The target was a bacterial HPr domain-containing protein.

Target sequence: MTRPSTENDYAERMVEIRHEEGLHMRPAMQFVDCANNFESQISVQKDTQIVDAKSIMQVTMLAATRGTILKCTARGRDAREAVETLAKILEEGIPPDKGQEKSKEKGPKPP

Starting minibinder sequence: NALERLLEEEIEELEELLEEVEARADEDDDEVEEMMNRQWRQAVRIIQKVKKADPRTRARIKKRLETILKRMMRIMRRRARRRQ

Modelled complex:
């Protein structure tokens, strides 16, 4: 059964890793967790290495560093939304040293 | 062999640390985050070493590690929800 737009069945996007530490724990897990919320099949390519975006093992094995260009490819009903959302996770790392966030990062008072 | 034994020991340590992290997952401080970062770094080291292991050891260690990583992701999700 076909949806009204066949282009919604496939999407791809190139994205640059902007996290200062590369695709480390938090962004890697956020990326994989987010990918698992979509119905689409999602792949990430680094050079010739292609991995399943829904597999934390495979994503971790990419060992992508800051500045690495990745190609996210999705196929399915939510492919376009998937690649757009996932690209934001890869790009929403810490902005390069521009912002000095204040001390609100201290833990809240214990109840 | 030596590599297999090393990997087994490292994965067991990771499983023990995961139990601690999970037990403290609801705590509202950065200590749990730091424990998860250590666990992540250990997982990455295991991934690099397992490439050198024989196929049976690779499959066994990878399966256990995948389980650990999936549990860590659940903990991260739980912690994010509690911040609401």
């Amino acid at each position: 059964m076909t949806r009204p737009s066949t282009e919604n069945d496939y999407a791809e996007r190139m994205v640059e890793i902007r996290h200062e530490e590369g695709l480390h724990m938090r962004p890697a897990m956020q990326f994989v967790d987010c990918a698992n919320n979509f119905e689409s099949q999602i792949s990430v390519q680094k050079d010739t290495q292609i991995v399943d975006a829904k597999s934390i093992m495979q994503v971790t094995m990419l060992a992508a560093t800051r500045g690495t260009i990745l190609k996210c490819t999705a196929r399915g009903r939510d492919a376009r939304e998937a690649v757009e959302t996932l690209a934001k996770i890869l790009e929403e790392g810490i902005p390069p040293d521009k912002g000095q966030e204040k001390s609100k990062e201290k833990g809240p008072k214990p109840p | 062999n030596a590599l297999e034994r090393l990997l087994e020991e490292e994965i067991e340590e990771l499983e023990e640390l995961l139990e601690e992290v999970e037990a403290r997952a609801d705590e509202d401080d950065d200590e749990v985050e730091e424990m998860m970062n250590r666990q992540w770094r250990q997982a990455v080291r295991i991934i690099q070493k397992v490439k050198k292991a024989d196929p049976r050891t690779r499959a066994r260690i990878k399966k256990r590690l995948e389980t650990i990583l999936k549990r860590m992701m659940r903990i991260m999700r739980r912690r994010a929800r509690r911040r609401q």

Every structure here, and every gain, loss or tie in binding, was computed rather than measured.

The first mutant carried L69Y and was predicted to bind more loosely than the starting design, the initial running best. Leu69, in the binder's third helix, lay against the target's Ile56 and Met57, and tyrosine reached the same residues. The contacts alone did not explain the loss, though a rigid, hydroxyl-bearing ring may have suited this nonpolar patch less well.

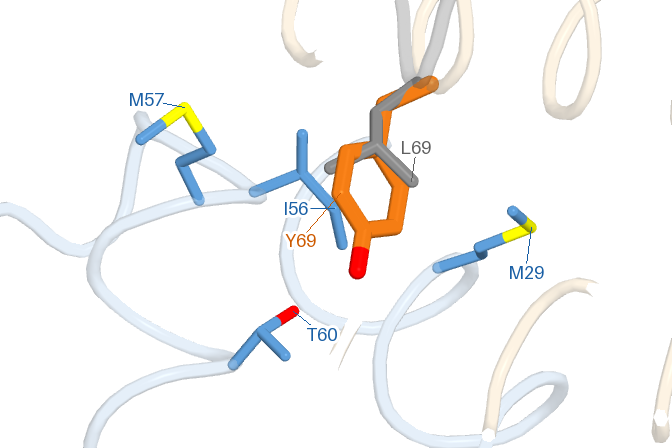
L69Y near the target's Ile56 and Met57, with the old side chain gray, the new one orange and target residues blue. These views use one predicted model apiece and draw its polar contacts as dashes; the description keeps to bonds found in a majority of the models.

A mutant combining K62L, L69V and M73L was built from the running best and was modelled as a much weaker binder. In the binder's third helix, Lys62 had touched the target's Met57, Leu69 its Ile56 and Met57, and Met73 its Met29, Val32, Asp33 and Ile56. No reliable binding arrangement emerged. Shorter side chains may have left gaps, but no single substitution could be blamed.

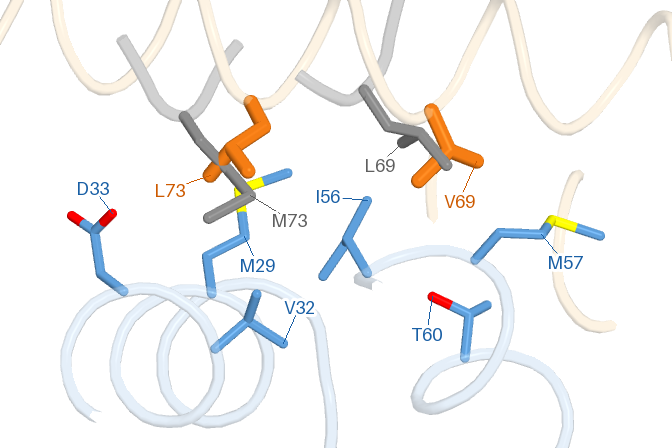
M73L and L69V with the target's Met29, Val32, Asp33, Ile56 and Met57.

Next came I47F, M73D and R77N, together predicted to reduce binding sharply. The binder's Ile47, in its second helix, had rested on the target's Met57, Thr60 and Met61, while its Arg77 formed a salt bridge with the target's Asp33. The mutant could not be placed with confidence. Plausibly, it suffered from both losing that positive charge and bringing a negative one, at binder position 73, toward Asp33.

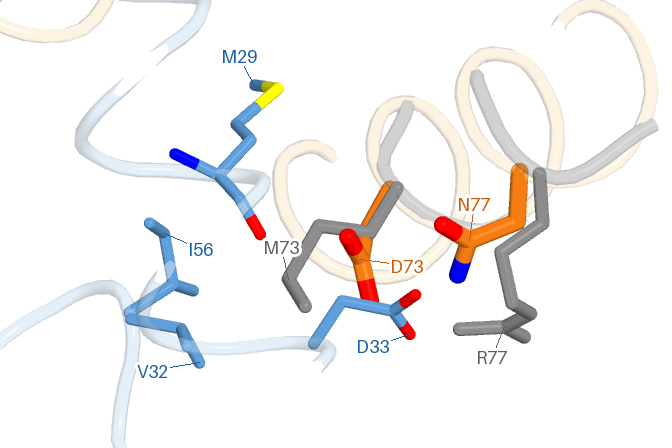
M73D and R77N laid onto the earlier pose, near the target's Met29, Val32, Asp33 and Ile56.

For W40L, L65F and R77Y, the computed outcome against the running best was a large loss. Trp40, in the binder's second helix, had covered the target's His24, Met25, Ala28, Met29, Ile56 and Thr60, and the binder's Leu65 had met the target's Met57. The mutant's position on the target was uncertain. It gave up both a broad aromatic surface and the Arg77 salt bridge, and either could have mattered.

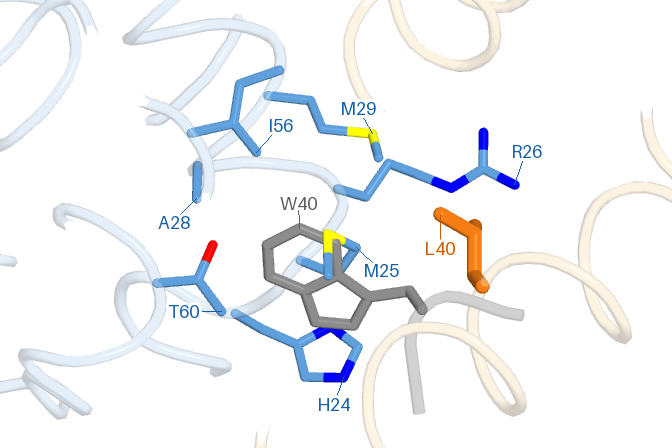
W40L with the target's His24, Met25, Ala28, Met29, Ile56 and Thr60.

With E33D and M72L, predicted binding was on par with the running best. The binder's Glu33 had formed a salt bridge with the target's Arg26, which the shorter aspartate did not keep. Leucine at binder position 72 held the target's Met29 but lost Met25, while the binder's Met76 picked up Arg26. The salt bridge thus seemed dispensable in this setting, and the running best stayed unchanged.

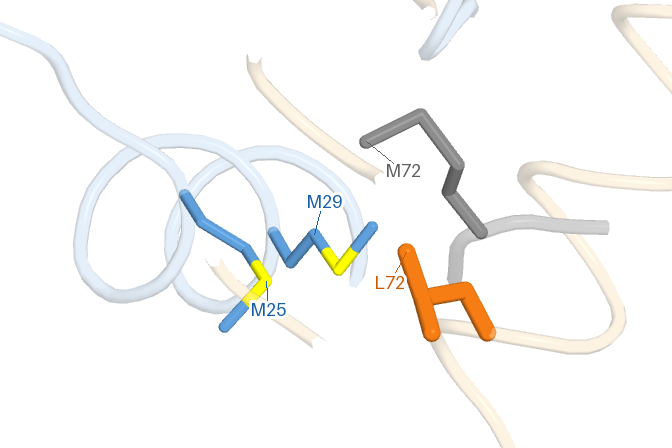
M72L beside the target's Met25 and Met29.

The E33P and E66L mutant came out far weaker in the prediction. The binder's Glu66 had leaned on the target's Met57, and no dependable complex was found after the substitutions. Since the Glu33 salt bridge had just been lost without apparent cost, helix disruption was a likelier cause: proline lacks the backbone hydrogen that a helix needs. A contribution from Leu66 could not be excluded.

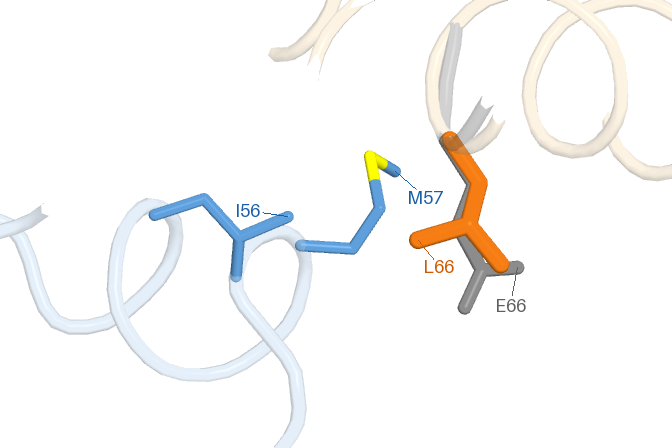
E66L laid onto the earlier pose, near the target's Ile56 and Met57.

E66Q alone was predicted to do essentially nothing to binding and was not kept. Glutamine touched the target's Met57 as glutamate had, although the binder's Trp40 lost contact with the target's Ile56. The two side chains are similar in shape, suggesting that the charge at binder position 66 mattered little.

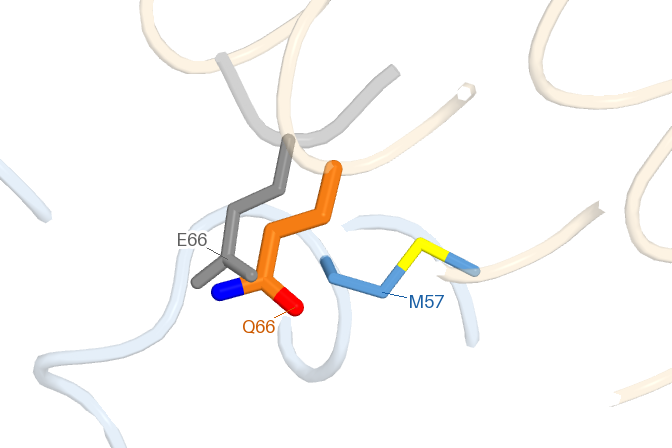
E66Q beside the target's Met57.

For L69M, K70R and M72N, the modelled result was a loss. In the binder's third helix, Leu69 had met the target's Ile56 and Met57, Lys70 had only grazed Ile56, and Met72 had lain on Met25 and Met29. The new arrangement was too uncertain to interpret. Polar asparagine may have been a poor partner for those methionines, given that leucine had been tolerated there, but it was not tested alone.

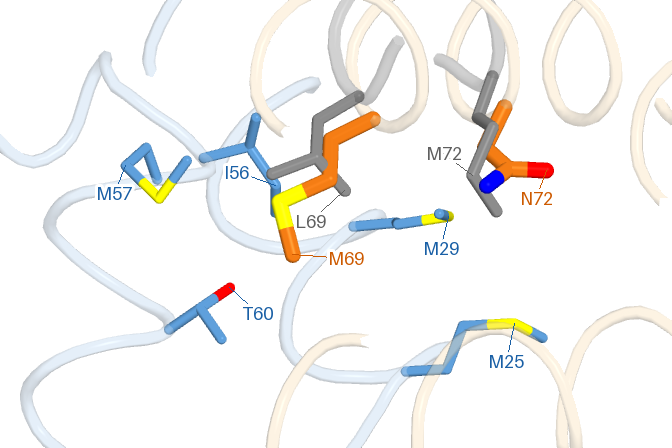
L69M and M72N with the target's Met25, Met29, Ile56 and Met57.

W40F was predicted to bind more tightly and became the running best. Phenylalanine kept tryptophan's contacts with the target's His24, Met25, Ala28, Met29 and Thr60, and gave up Ile56. No new contact accounted for the gain. The smaller ring may have fitted more comfortably while still offering a flat, nonpolar face to the methionines.

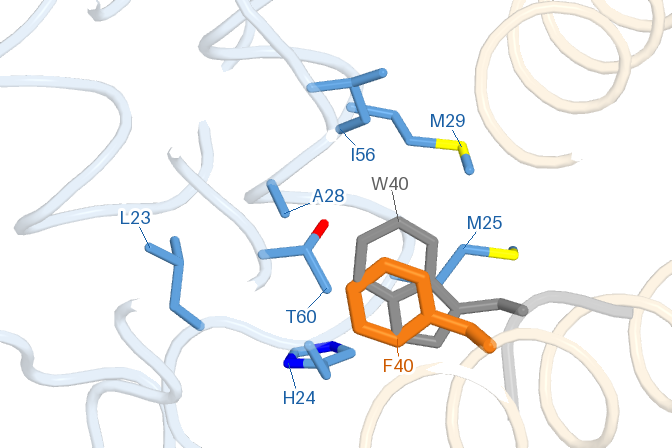
W40F among the target's His24, Met25, Ala28, Met29, Ile56 and Thr60.

A43V and V44R were built into that design, giving a stronger predicted binder, and both were carried forward. In the binder's second helix, Val44 had only brushed the target's Thr60. Arginine reached further, hydrogen bonding to the backbone of the target's Leu23 and Thr60 and lying against Thr60 and Ala63. Backbone carbonyls are natural partners for its hydrogen-bond donors. The binder's Val43 added only a faint touch on Thr60.

The gain came despite the binder's Phe40 losing the target's Ala28, its Ile47 losing Thr60, and its Arg83 approaching the like-charged Arg26.

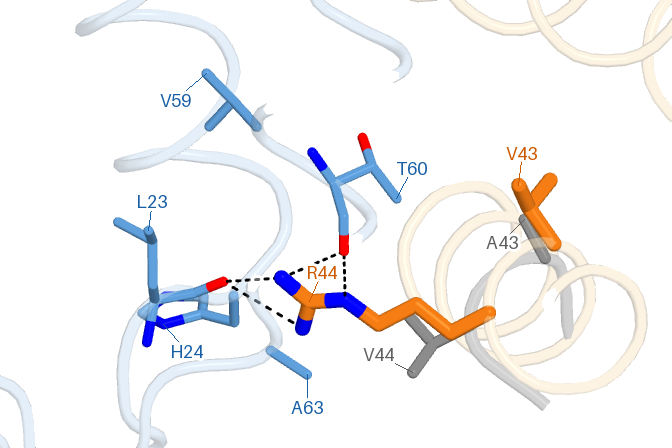
V44R and A43V with the target's Leu23, Thr60 and Ala63.

R44A was then predicted to reduce binding greatly. Alanine could make neither backbone hydrogen bond and only skimmed the target's Thr60, and the return of the binder's Ile47 to Thr60 did not compensate. Because Val43 was still present, this mutant isolated the arginine's importance and suggested that it had driven the preceding gain.

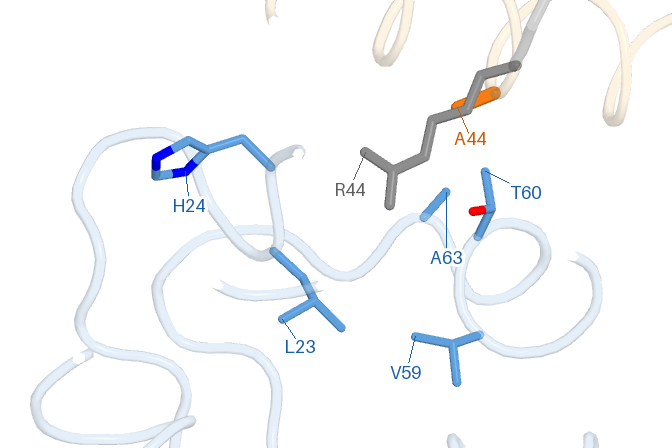
R44A with the target's Leu23, Thr60 and Ala63.

The computed outcome for E33N with N37S was a heavy loss. The binder's position 33 lost its salt bridge to the target's Arg26, and position 37 traded slight contact with the target's His24 and Met25 for slight contact with Arg26. The binder shifted, its Met36 leaving Met25 and its Phe40 leaving His24 and Thr60, despite new contacts from Ile47 and Lys62. This displacement probably mattered more than the salt bridge alone.

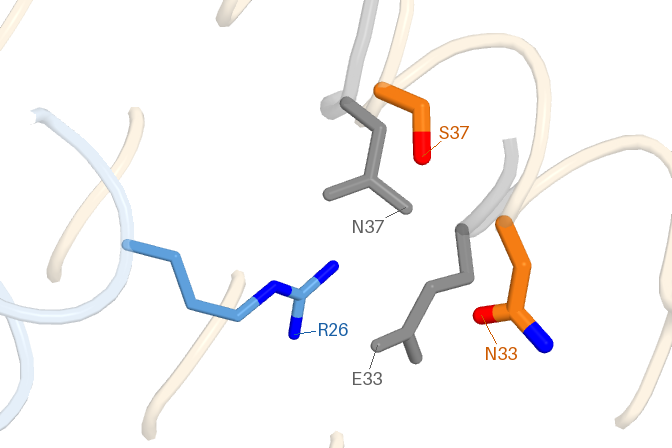
E33N and N37S near the target's Arg26, with the old binder laid onto the new pose.

With F40N and M76W, the binder was predicted to be looser than the running best. Asn40 retained only the target's Met25, while Trp76, in the third helix, met the target's Met29 and Gln30 instead of Arg26 and Met29. The binder moved, and its Arg44 lost its backbone hydrogen bonds, although its Lys51 gained one to the target's Met61. Losing the ring at position 40 may have unseated the helix, though the bulky tryptophan could also have contributed.

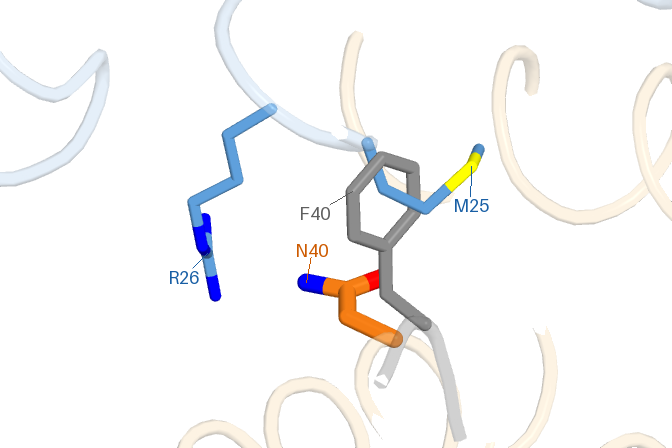
F40N near the target's Met25 and Arg26, with the old binder laid onto the new pose.

The mutant with N37E and L65G was modelled as neither stronger nor weaker, and was set aside. Where asparagine had made only marginal contact, the binder's Glu37 lay against the target's His24 and Met25 and hydrogen bonded to His24 and the backbone of Met25 and Arg26. It also came near the target's negative Glu21. Meanwhile, the binder's Gly65 and Lys62 largely let go of the target's Met57. Glycine offers no side chain and tends to destabilize helices, so opposing effects may have cancelled.

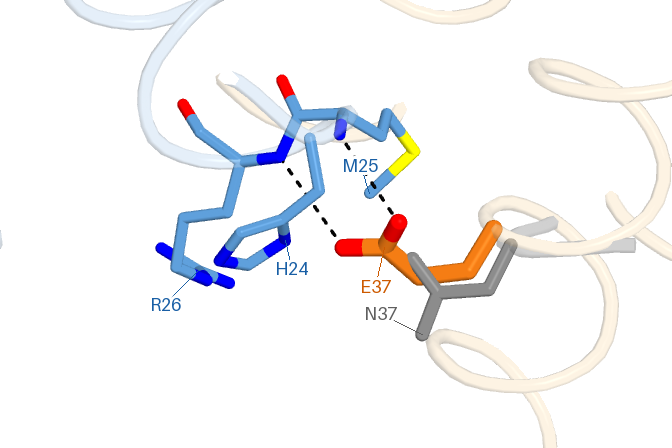
N37E with the target's His24, Met25 and Arg26.

N1S, N37E and K62L together were predicted to enhance binding, making a new running best. The binder's Glu37 formed the same hydrogen bonds, this time with Leu65 intact. Its carboxylate suited the exposed backbone NH groups expected where a target helix begins, at Met25 and Arg26. The binder's position 1 made no lasting contact before or after, and its Leu62 touched the target's Met57 less than lysine had. Glu37 was therefore the likeliest contributor, though not isolated here.

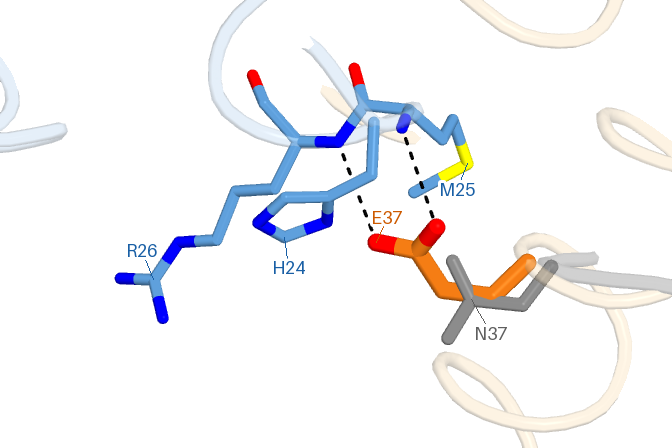
N37E beside the target's His24, Met25 and Arg26.

For V43I, the predicted outcome was a wash, and valine stayed. Both side chains only grazed the target's Thr60, and the binder's Arg44 no longer rested on that residue. Position 43 appeared too peripheral for an extra carbon to help.

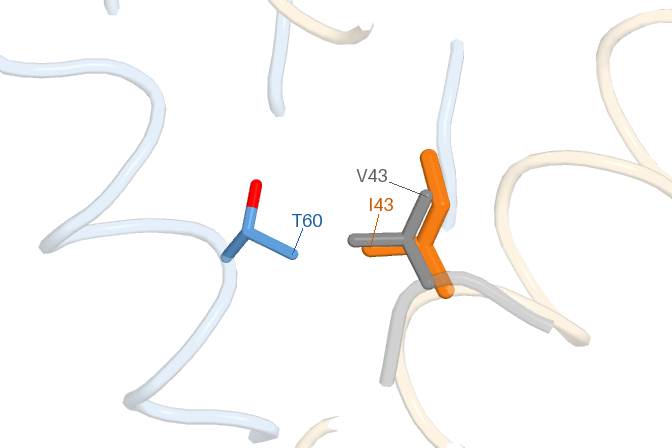
V43I near the target's Thr60.

With E33Q, M76I and R77E, predicted binding was far looser than in the running best. The binder's Glu33 and Arg77 had paired with the target's Arg26 and Asp33, respectively, and its Met76 had covered the target's Met29 and Gln30. No trustworthy complex remained. The substitutions removed the charges needed for both salt bridges, and Glu77 may have repelled the target's Asp33, but their effects could not be separated.

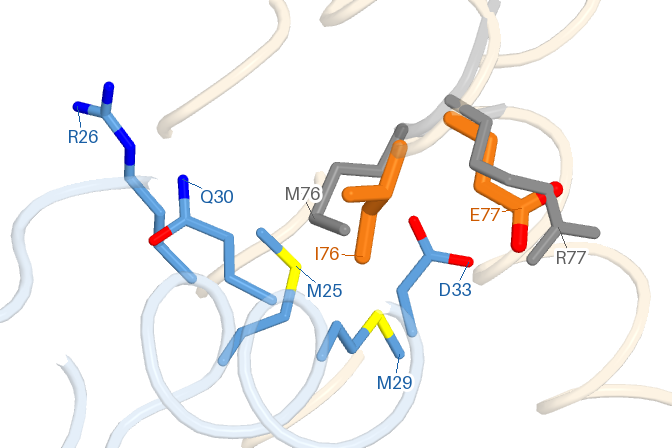
M76I and R77E laid onto the earlier pose, near the target's Arg26, Met29, Gln30 and Asp33.

E37S, built from the running best, was a much weaker binder in the model. Short, uncharged serine lost glutamate's hold on the target's His24, Met25 and Arg26. The binder's Arg44 also lost its contacts with the target's Thr60 and Ala63. This single substitution showed the importance of Glu37 and suggested that it helped seat the rest of the second helix.

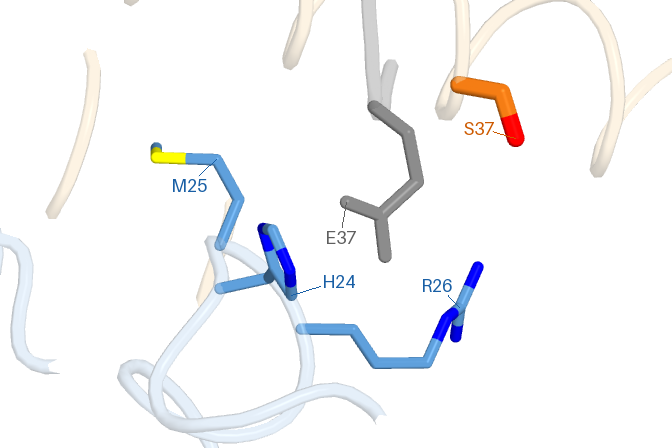
E37S with the target's His24, Met25 and Arg26.

The best design overall carried N1S, N37E, W40F, A43V, V44R and K62L. It had a confidently modelled interface and was predicted to bind far better than the start.

Final sequence: SALERLLEEEIEELEELLEEVEARADEDDDEVEEMMERQFRQVRRIIQKVKKADPRTRARILKRLETILKRMMRIMRRRARRRQ

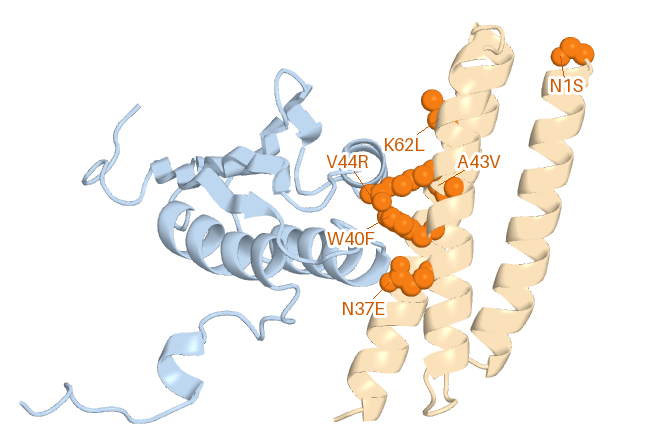
The final complex, with the target pale blue, the binder pale orange and side chains that differ from the start as orange spheres.

The predictions favored a binder that covered the target's methionine-rich surface and hydrogen bonded to the backbone around it. The clearest preferences lay in the binder's second helix: glutamate at 37 for the target's His24 and the backbone of Met25 and Arg26, phenylalanine at 40 over Met25 and Met29, and arginine at 44 for the backbone of Leu23 and Thr60.

The binder's Met36, Ile47, Leu65, Leu69, Met72, Met73 and Met76 supplied the surrounding nonpolar contact, and its Arg77 paired with the target's Asp33. Evidence for most of these came from contacts or combined substitutions and was less direct. Modest changes at binder positions 33, 43, 66 and 72 were tolerated.

The predictions argued against short side chains at binder positions 37 and 44 and tyrosine at 69. More tentatively, they disfavored proline within a helix, polar replacements facing the target's methionines, and negative charge near its Asp33.